# A Nanobody on a DRTGG Domain, Change by Change

The target is a DRTGG domain-containing protein from an Armatimonadota bacterium, and the binder is a nanobody. Each chain is numbered sequentially.

Target sequence: MRWSDLVAALDATEAVSAPDFEFENCAAADLLSDILGTDKEDFVILTGQASPQAIRTAIAVGALGMVVVRGKHLPAETIALAENHGVPLAVTRLRMFETCVTAGEHLWTSPSIKS

Starting nanobody, the first working design: QVQLVESGGGLVQSGDSLRLSCTASGRTFSLFYMGWYRQAPGKRRELVADITSDGKTAYADSVKGRFTISRDNTKDTVYLQMNSLKPEDTAVYYCNAFDFSEIEDYWGKGTQVTVSS

A model of the two together, with the target as the first chain:
Amino acid sequence: MRWSDLVAALDATEAVSAPDFEFENCAAADLLSDILGTDKEDFVILTGQASPQAIRTAIAVGALGMVVVRGKHLPAETIALAENHGVPLAVTRLRMFETCVTAGEHLWTSPSIKS
Amino acid sequence: QVQLVESGGGLVQSGDSLRLSCTASGRTFSLFYMGWYRQAPGKRRELVADITSDGKTAYADSVKGRFTISRDNTKDTVYLQMNSLKPEDTAVYYCNAFDFSEIEDYWGKGTQVTVSS
């Protein structure tokens, strides 16, 4: 899935833009400890966290980008960290459930009844 | 308990260099996410540079190519080498450490850097 397609599907606003890229997975969590424990590759984080600590965590786990849900205001430090490290950062007005469903529809179609 | 002590600030002239040091009192320094911030009079504190525990660095655009962050885990110290200093770099410089295990930030008291024209 392309980052630009996710941003469009979520009607998201980019706080930190980057050249478009492909990613394979999402990790959805509101606790930093859950984000730290992610064991995924080529993934984007979906979170309710807008703090600078969330960006530091994303960098530490090698996330390709981050989407913040519920239209939260991003502190200037959060934006600066993401900018300096080249971490794409977007905000959607959707709540977590709707965000996850939308991302899943584009990334992980349930195995269709392939018959 | 983690304490951060900055040193190396001072009064210099435009074009000069300074090297800031920040020493941590703690046994987990090698695990910390370290950063340098600055605050000029009447402005908000801003991120200058940061370095991950495994050594990845990033810089604010205003200092790229002039400033270098580095760390020495054997001395529990992070450095900021500041070259080609400008009057706009005048600020109190603060060391920051982020401990992922405790989800805690630690801040130093700051060191003054003044760059005259």

All structures here, and all effects on binding, come from a structure prediction model; none has been tested in a laboratory.

## p.Asp50Trp

Asp50 sits in CDR2, the nanobody's second binding loop. It hydrogen-bonds to the target's His85 and packs against it. This change swaps a small acid for a large, mostly nonpolar ring.

The candidate scores far below the working design, which stays as it was. The model finds no trustworthy placement for it, so no new contacts can be read. Losing the acidic group beside His85 is a likely cause.

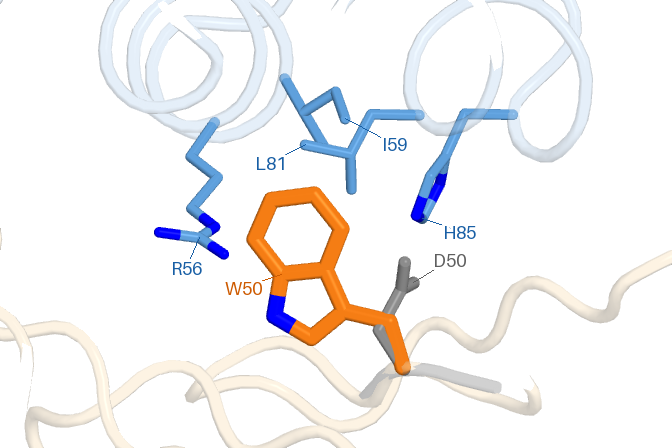
Close-up of p.Asp50Trp laid onto the earlier design's pose, with the old side chain gray, the new one orange, and the target's Arg56, Ile59, Leu81 and His85 blue. In every panel, a dashed line is a polar contact in that particular model; the text follows the consensus of the predictions, so the two can differ.

## p.Tyr33His

Tyr33, in CDR1, packs against the target's Arg56 and hydrogen-bonds to its His85. Histidine is smaller, but still aromatic and polar.

This change is predicted to boost binding, and His33 is carried forward in the working design. His33 still packs against Arg56, but the hydrogen bond to His85 is gone. The contacts therefore don't explain the gain.

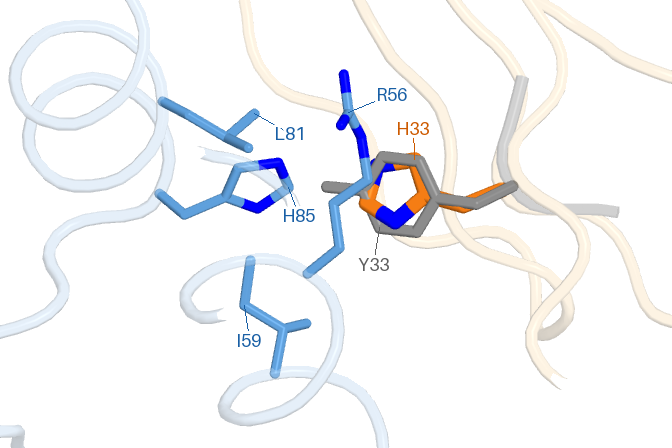
Close-up of p.Tyr33His with the target's Arg56, Ile59, Leu81 and His85.

## p.His33Asp/p.Phe100Leu

The new His33 packs against the target's Arg56. Phe100, in CDR3, lies against the target's Leu36, Arg56 and Ala60. One change brings in an acid, the other trades an aromatic ring for a smaller aliphatic chain.

Together they are predicted to be very harmful, and neither is kept. Asp33 hardly reaches Arg56, and Leu100 keeps Leu36 and Ala60 but loses Arg56. Elsewhere, the binder's Asp50 gains a salt bridge with Arg56 and its Ile103 reaches the target's Ser33, while Tyr37 loses its hydrogen bond to the target's Glu77. Weaker packing on Arg56 may be to blame, though the pair can't be separated.

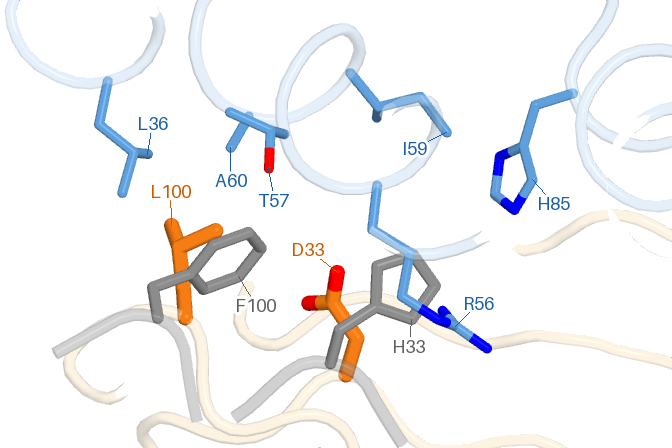
Close-up of p.His33Asp/p.Phe100Leu with the target's Leu36, Arg56, Thr57, Ile59, Ala60 and His85.

## p.Ile103Thr/p.Asp105Ser

Both residues are in CDR3. Ile103 packs against the target's Leu32; Asp105 hydrogen-bonds to the target's Gln53 and forms a salt bridge with its Arg56. The replacements are both small, polar and uncharged.

The candidate scores far below the working design, which is unchanged. No reliable pose emerges. Serine can't form the salt bridge with Arg56, a plausible part of the loss, but the threonine may matter as well.

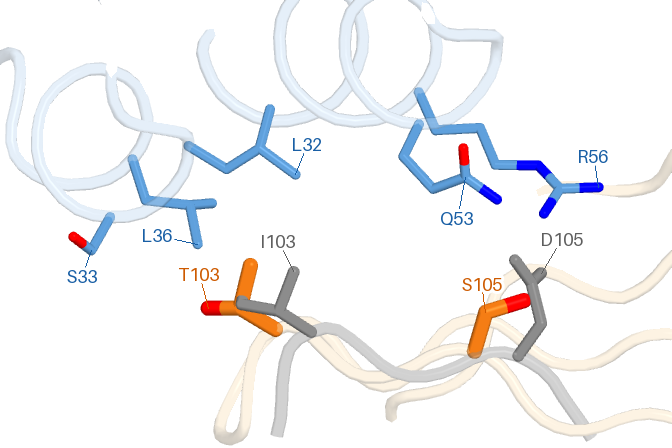
Close-up of p.Ile103Thr/p.Asp105Ser with the target's Leu32, Ser33, Leu36, Gln53 and Arg56.

## p.His33Met

Here His33, packed against the target's Arg56, gives way to a flexible, nonpolar side chain.

The change is predicted to diminish binding by a large margin, so His33 stays. Yet Met33 packs against both Arg56 and His85, more of the target than before. Methionine's lack of aromatic and polar character may count against it, but the contacts alone don't show why.

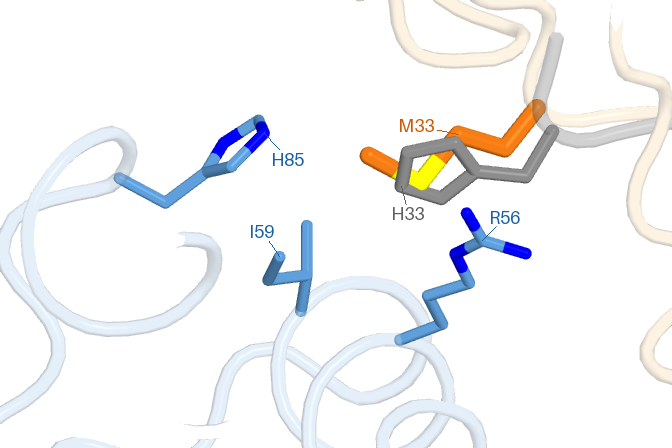
Close-up of p.His33Met with the target's Arg56, Ile59 and His85.

## p.Thr52Gln

Thr52, in CDR2, only grazes the target's Ile59 and His85. Glutamine is also polar and uncharged, but longer.

Despite that light contact, the change is predicted to be very harmful, and Thr52 remains. The model no longer places the nanobody with confidence. The extra length may simply not fit here.

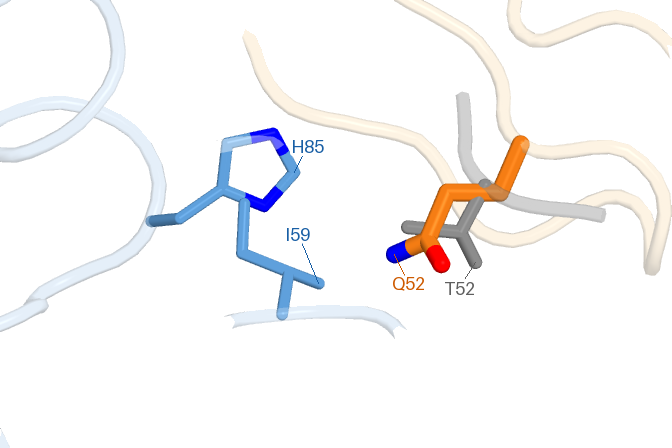
Close-up of p.Thr52Gln with the target's Ile59 and His85.

## p.Tyr59Phe/p.Asp105Tyr

Tyr59, in CDR2, makes slight contact with the target's Asn84, and phenylalanine would remove only its hydroxyl group. The second change is more drastic: Asp105, bound to the target's Gln53 and Arg56, becomes a bulky neutral ring.

The pair scores far below the working design and is dropped. Again there is no dependable pose. Loss of the negative charge facing Arg56 is a reasonable suspect, although Tyr59 changed too.

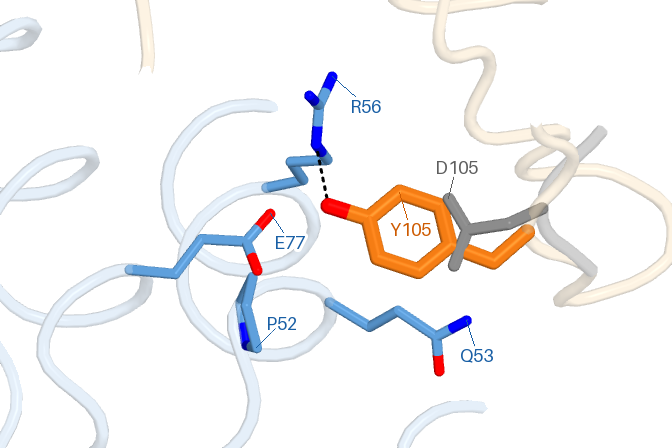
Close-up of p.Asp105Tyr with the target's Pro52, Gln53, Arg56 and Glu77.

## p.Phe100Trp/p.Ile103Leu

Phe100 packs against the target's Leu36, Arg56 and Ala60, and Ile103 against its Leu32. Tryptophan is a larger aromatic; leucine is an isomer of isoleucine with a different shape.

Mild as they look, these changes are together predicted to diminish binding greatly, and the working design stands. Trp100 keeps Leu36 and Ala60 but loses Arg56, while Leu103 holds Leu32 and adds Ser33. The larger ring may fit poorly beside Arg56, but the leucine could share the blame.

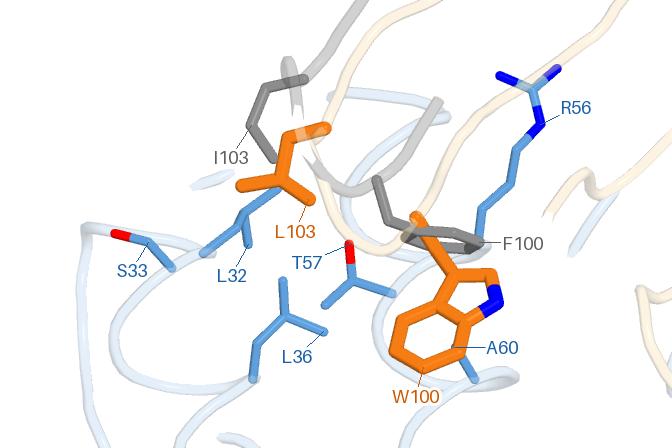
Close-up of p.Phe100Trp/p.Ile103Leu with the target's Leu32, Ser33, Leu36, Arg56, Thr57 and Ala60.

## p.His33Thr/p.Ile103Phe

His33 lies on the target's Arg56 and Ile103 on its Leu32. The first becomes small, the second large and aromatic.

The candidate is predicted to be much the weaker binder, and both changes are discarded. Phe103 spreads over Leu32, Ser33 and Leu36, but Thr33 has no steady contact. Tyr37 also loses its hydrogen bond to and packing on the target's Glu77, and the binder's Leu47 shifts from the target's Leu81 to Asn84. The larger side chain may gain its contacts by disturbing others.

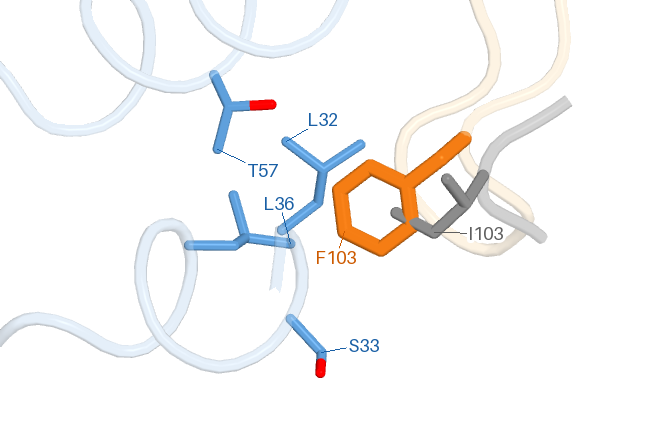
Close-up of p.Ile103Phe with the target's Leu32, Ser33, Leu36 and Thr57.

## p.Thr57Glu/p.Asp105Glu

The nanobody's Thr57, in CDR2, has no steady contact with the target. Asp105 hydrogen-bonds to the target's Gln53 and forms a salt bridge with Arg56. Both become glutamate, which at position 105 keeps the charge and adds length.

This candidate scores above the working design and replaces it, so both glutamates are carried forward with His33. Glu105 retains both of its partners, though it also comes near the target's Glu77, a like charge. Glu57 still touches nothing steadily. The contacts don't account for the gain, nor show which change brings it.

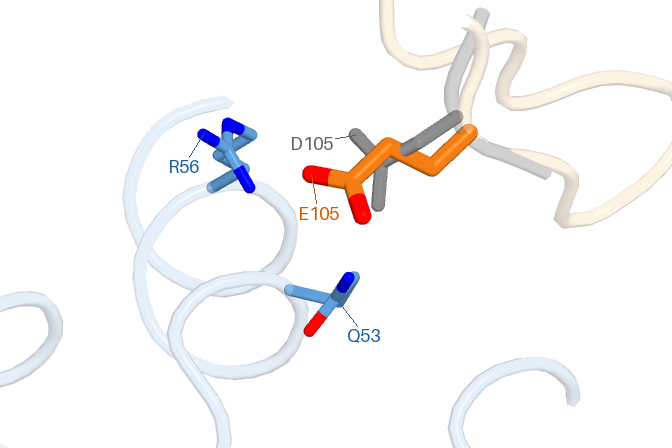
Close-up of p.Asp105Glu with the target's Gln53 and Arg56.

## p.Phe100Pro

In the updated working design, Phe100 packs against the target's Leu36, Arg56, Thr57 and Ala60. Proline is smaller, has no aromatic ring and stiffens the backbone.

The change is predicted to be very harmful, and Phe100 stays. No credible pose is found, as might be expected when the ring that covers four target residues disappears.

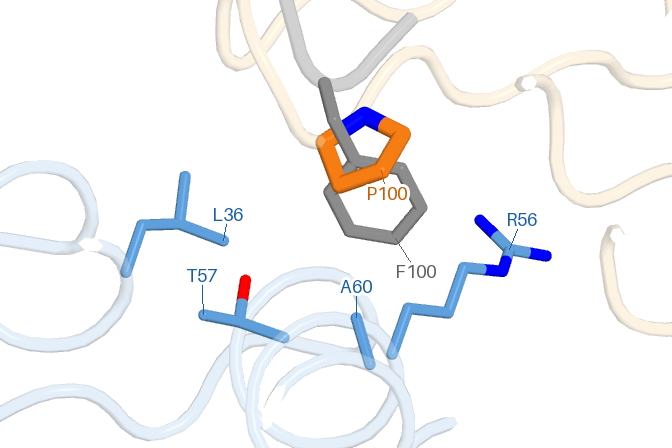
Close-up of p.Phe100Pro with the target's Leu36, Arg56, Thr57 and Ala60.

## p.His33Met, on the updated design

The same change now meets a background with Glu57 and Glu105. His33 still packs against the target's Arg56.

Methionine again scores below the working design, this time by a clear rather than a large margin, and is not kept. As before, Met33 touches both Arg56 and His85, but Phe100 loses its packing on the target's Thr57. That loss may offset the added contact.

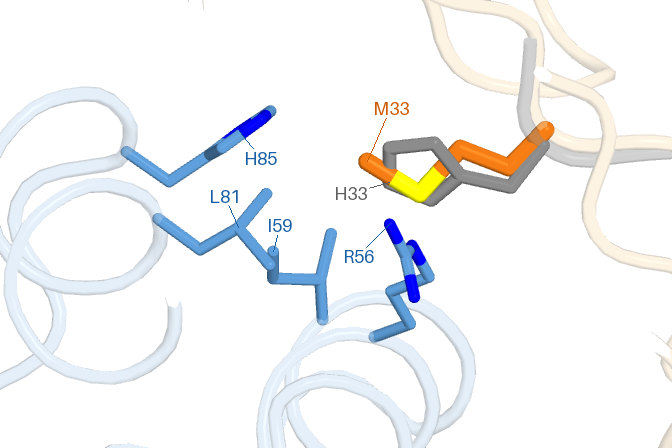
Close-up of p.His33Met with the target's Arg56, Ile59, Leu81 and His85.

## p.Asn96Leu/p.Phe98Tyr

These neighbors in CDR3 share a partner: Asn96 hydrogen-bonds to the target's Arg56, and Phe98 packs against Arg56 and Gln53. Leucine is nonpolar; tyrosine adds a hydroxyl group to the ring.

Predicted binding falls sharply, and the working design keeps both original residues. The pose is too uncertain to interpret. Leucine's side chain can't hydrogen-bond to Arg56, which may contribute, but the tyrosine isn't cleared.

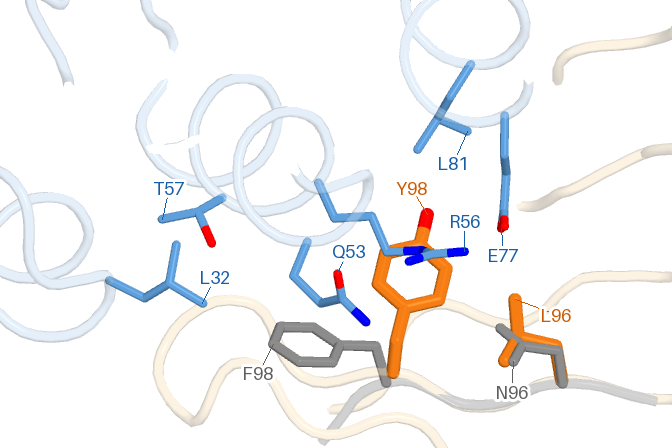
Close-up of p.Asn96Leu/p.Phe98Tyr laid onto the earlier design's pose, with the target's Leu32, Gln53, Arg56, Thr57, Glu77 and Leu81.

## p.Asp50Lys/p.Ala58Gly

Asp50 hydrogen-bonds to and packs on the target's His85, while Ala58, also in CDR2, packs against Asn84 and His85. The changes reverse a charge and remove a methyl group.

The candidate scores far below the working design, which carries on unchanged. No firm pose results. Loss of the acid at position 50 is again a likely contributor, with the glycine's share unknown.

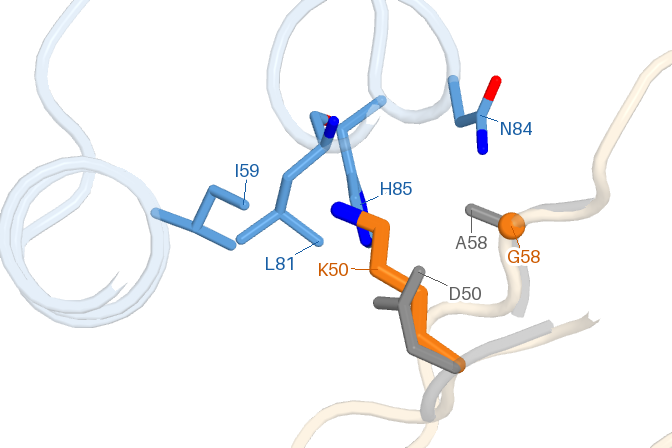
Close-up of p.Asp50Lys/p.Ala58Gly laid onto the earlier design's pose, with the target's Ile59, Leu81, Asn84 and His85.

## p.Thr52Tyr/p.Asn96Glu

Thr52 brushes the target's Ile59 and His85; Asn96 hydrogen-bonds to its Arg56. One change adds a bulky ring, the other a negative charge near a positive one.

Together they are predicted to be very harmful, and neither goes forward. The model can't position this candidate reliably. Crowding from Tyr52 is possible, but the pair leaves the cause open.

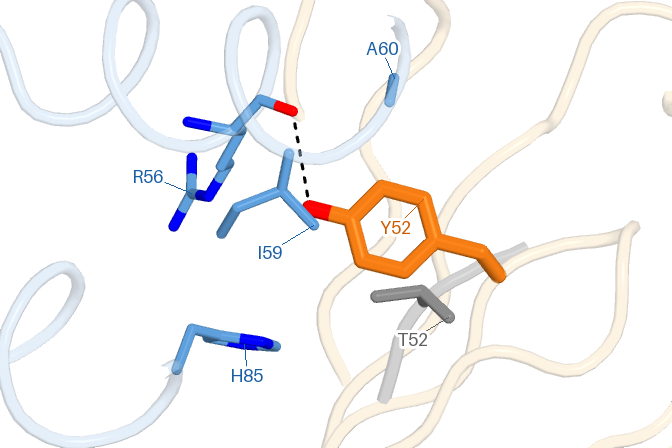
Close-up of p.Thr52Tyr with the target's Arg56, Ile59, Ala60 and His85.

## p.His33Asp/p.Phe100Leu, on the updated design

This pair also returns. His33 packs against the target's Arg56, and Phe100 against Leu36, Arg56, Thr57 and Ala60.

The pair is predicted to diminish binding, clearly though less severely than before, and the working design holds. Asp33 barely meets Arg56. Leu100 keeps Thr57 and Ala60 but loses Leu36 and Arg56, while Ile103 gains Leu36. Glu105 is no longer close to the target's Glu77. Reduced packing on Arg56 remains a plausible reason.

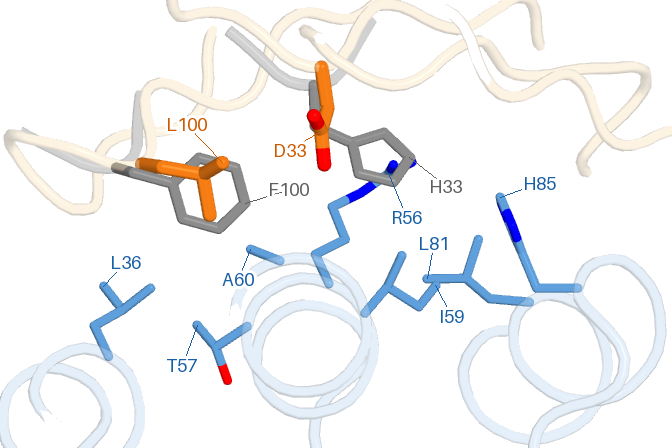
Close-up of p.His33Asp/p.Phe100Leu with the target's Leu36, Arg56, Thr57, Ile59, Ala60, Leu81 and His85.

## p.Tyr59Thr/p.Asn96Asp

Tyr59 lightly touches the target's Asn84, and Asn96 hydrogen-bonds to Arg56. The first change removes a ring; the second adds a negative charge at nearly constant size.

The candidate scores below the working design, and both changes are set aside. Asp96 does form a salt bridge with Arg56, and the binder's Arg45 forms another with the target's Glu77. Asp50 also packs on Leu81, and Glu105 moves away from Glu77. Against this, Tyr37 loses its hydrogen bond to Glu77. The contacts don't explain the decline.

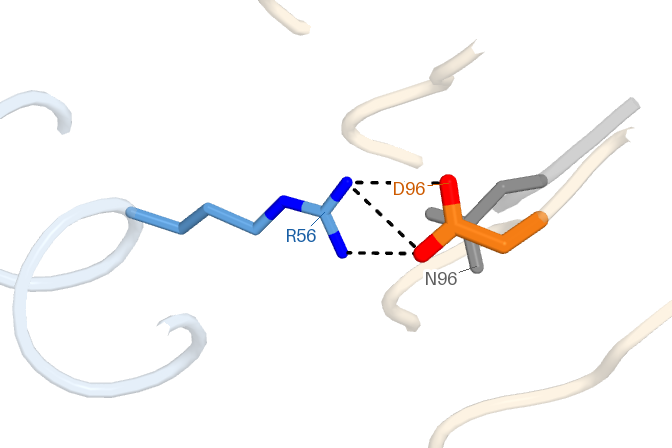
Close-up of p.Asn96Asp with the target's Arg56.

## p.Phe100Met

Phe100 covers the target's Leu36, Arg56, Thr57 and Ala60. Methionine is also nonpolar, but flexible and without a ring.

It is predicted to be harmful, by a plain margin, so Phe100 remains. Met100 keeps only Leu36, although Ile103 gains Ser33. The narrower chain probably can't cover the same surface.

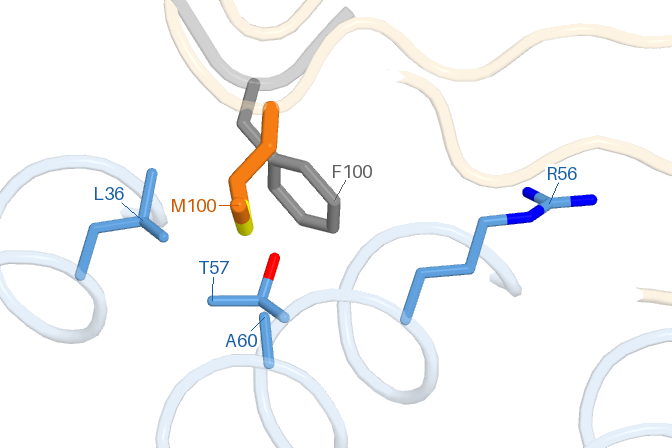
Close-up of p.Phe100Met with the target's Leu36, Arg56, Thr57 and Ala60.

## p.Phe98Met

Phe98 packs against the target's Gln53 and Arg56. Here too, a ring gives way to a flexible nonpolar chain.

The change is predicted to diminish binding greatly, and the working design keeps Phe98. No confident placement survives, which suggests that the aromatic ring matters here.

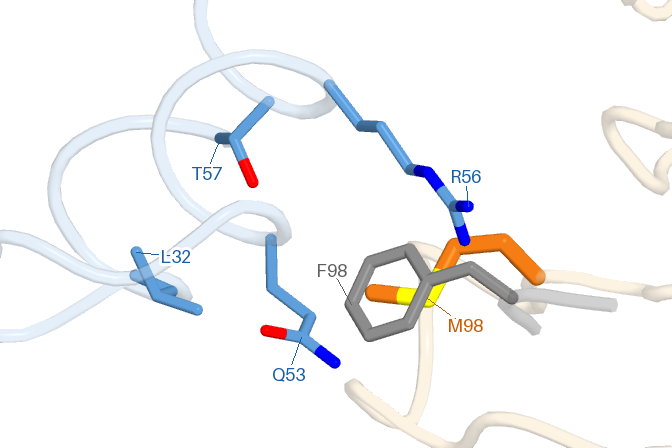
Close-up of p.Phe98Met with the target's Leu32, Gln53, Arg56 and Thr57.

## The best design

The overall best is the candidate that introduced Glu57 and Glu105 on top of His33. It scores far above the starting nanobody, and its modelled interface is confident.

Final nanobody sequence: QVQLVESGGGLVQSGDSLRLSCTASGRTFSLFHMGWYRQAPGKRRELVADITSDGKEAYADSVKGRFTISRDNTKDTVYLQMNSLKPEDTAVYYCNAFDFSEIEEYWGKGTQVTVSS

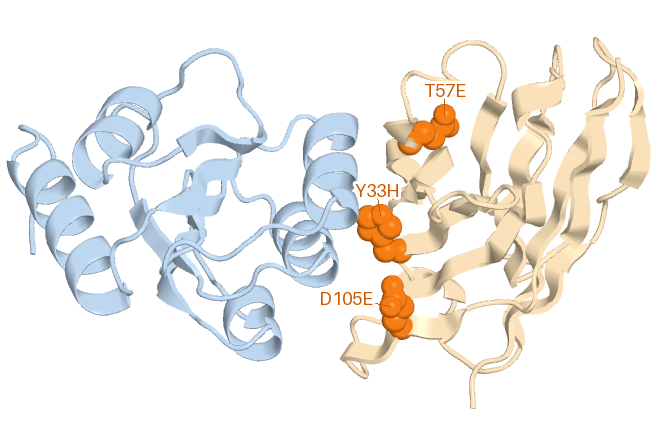
The whole final complex, with the target pale blue, the binder pale orange, and the side chains that differ from the start shown as orange spheres.

## What this target wants from a binder

The predictions favor a binder built around the target's Arg56. Phe100 is the best supported part: proline and methionine each score lower alone, and every replacement with a readable pose loses packing on Arg56. Phe98 also looks important, since methionine alone is very harmful there.

An acid suits position 105, where aspartate and glutamate both pair with Arg56. The neutral replacements fared badly, though always alongside another change. Glutamate's own benefit can't be separated from that of Glu57. Asn96 is best left alone for now, as even a salt bridge there came with a lower score, but no change at that position was isolated.

Around the target's His85, the predictions favor an acid at position 50 and a small residue at position 52. Histidine is the best choice seen at position 33, for reasons the contacts don't reveal. Ile103 is worth keeping beside Leu32, although its replacements were never tested singly.

What to avoid is bulk in CDR2, loss of the CDR3 rings, and loss of acidic groups that already have partners. Nor should contacts simply be counted: methionine at position 33 touches more of the target, yet twice scores lower.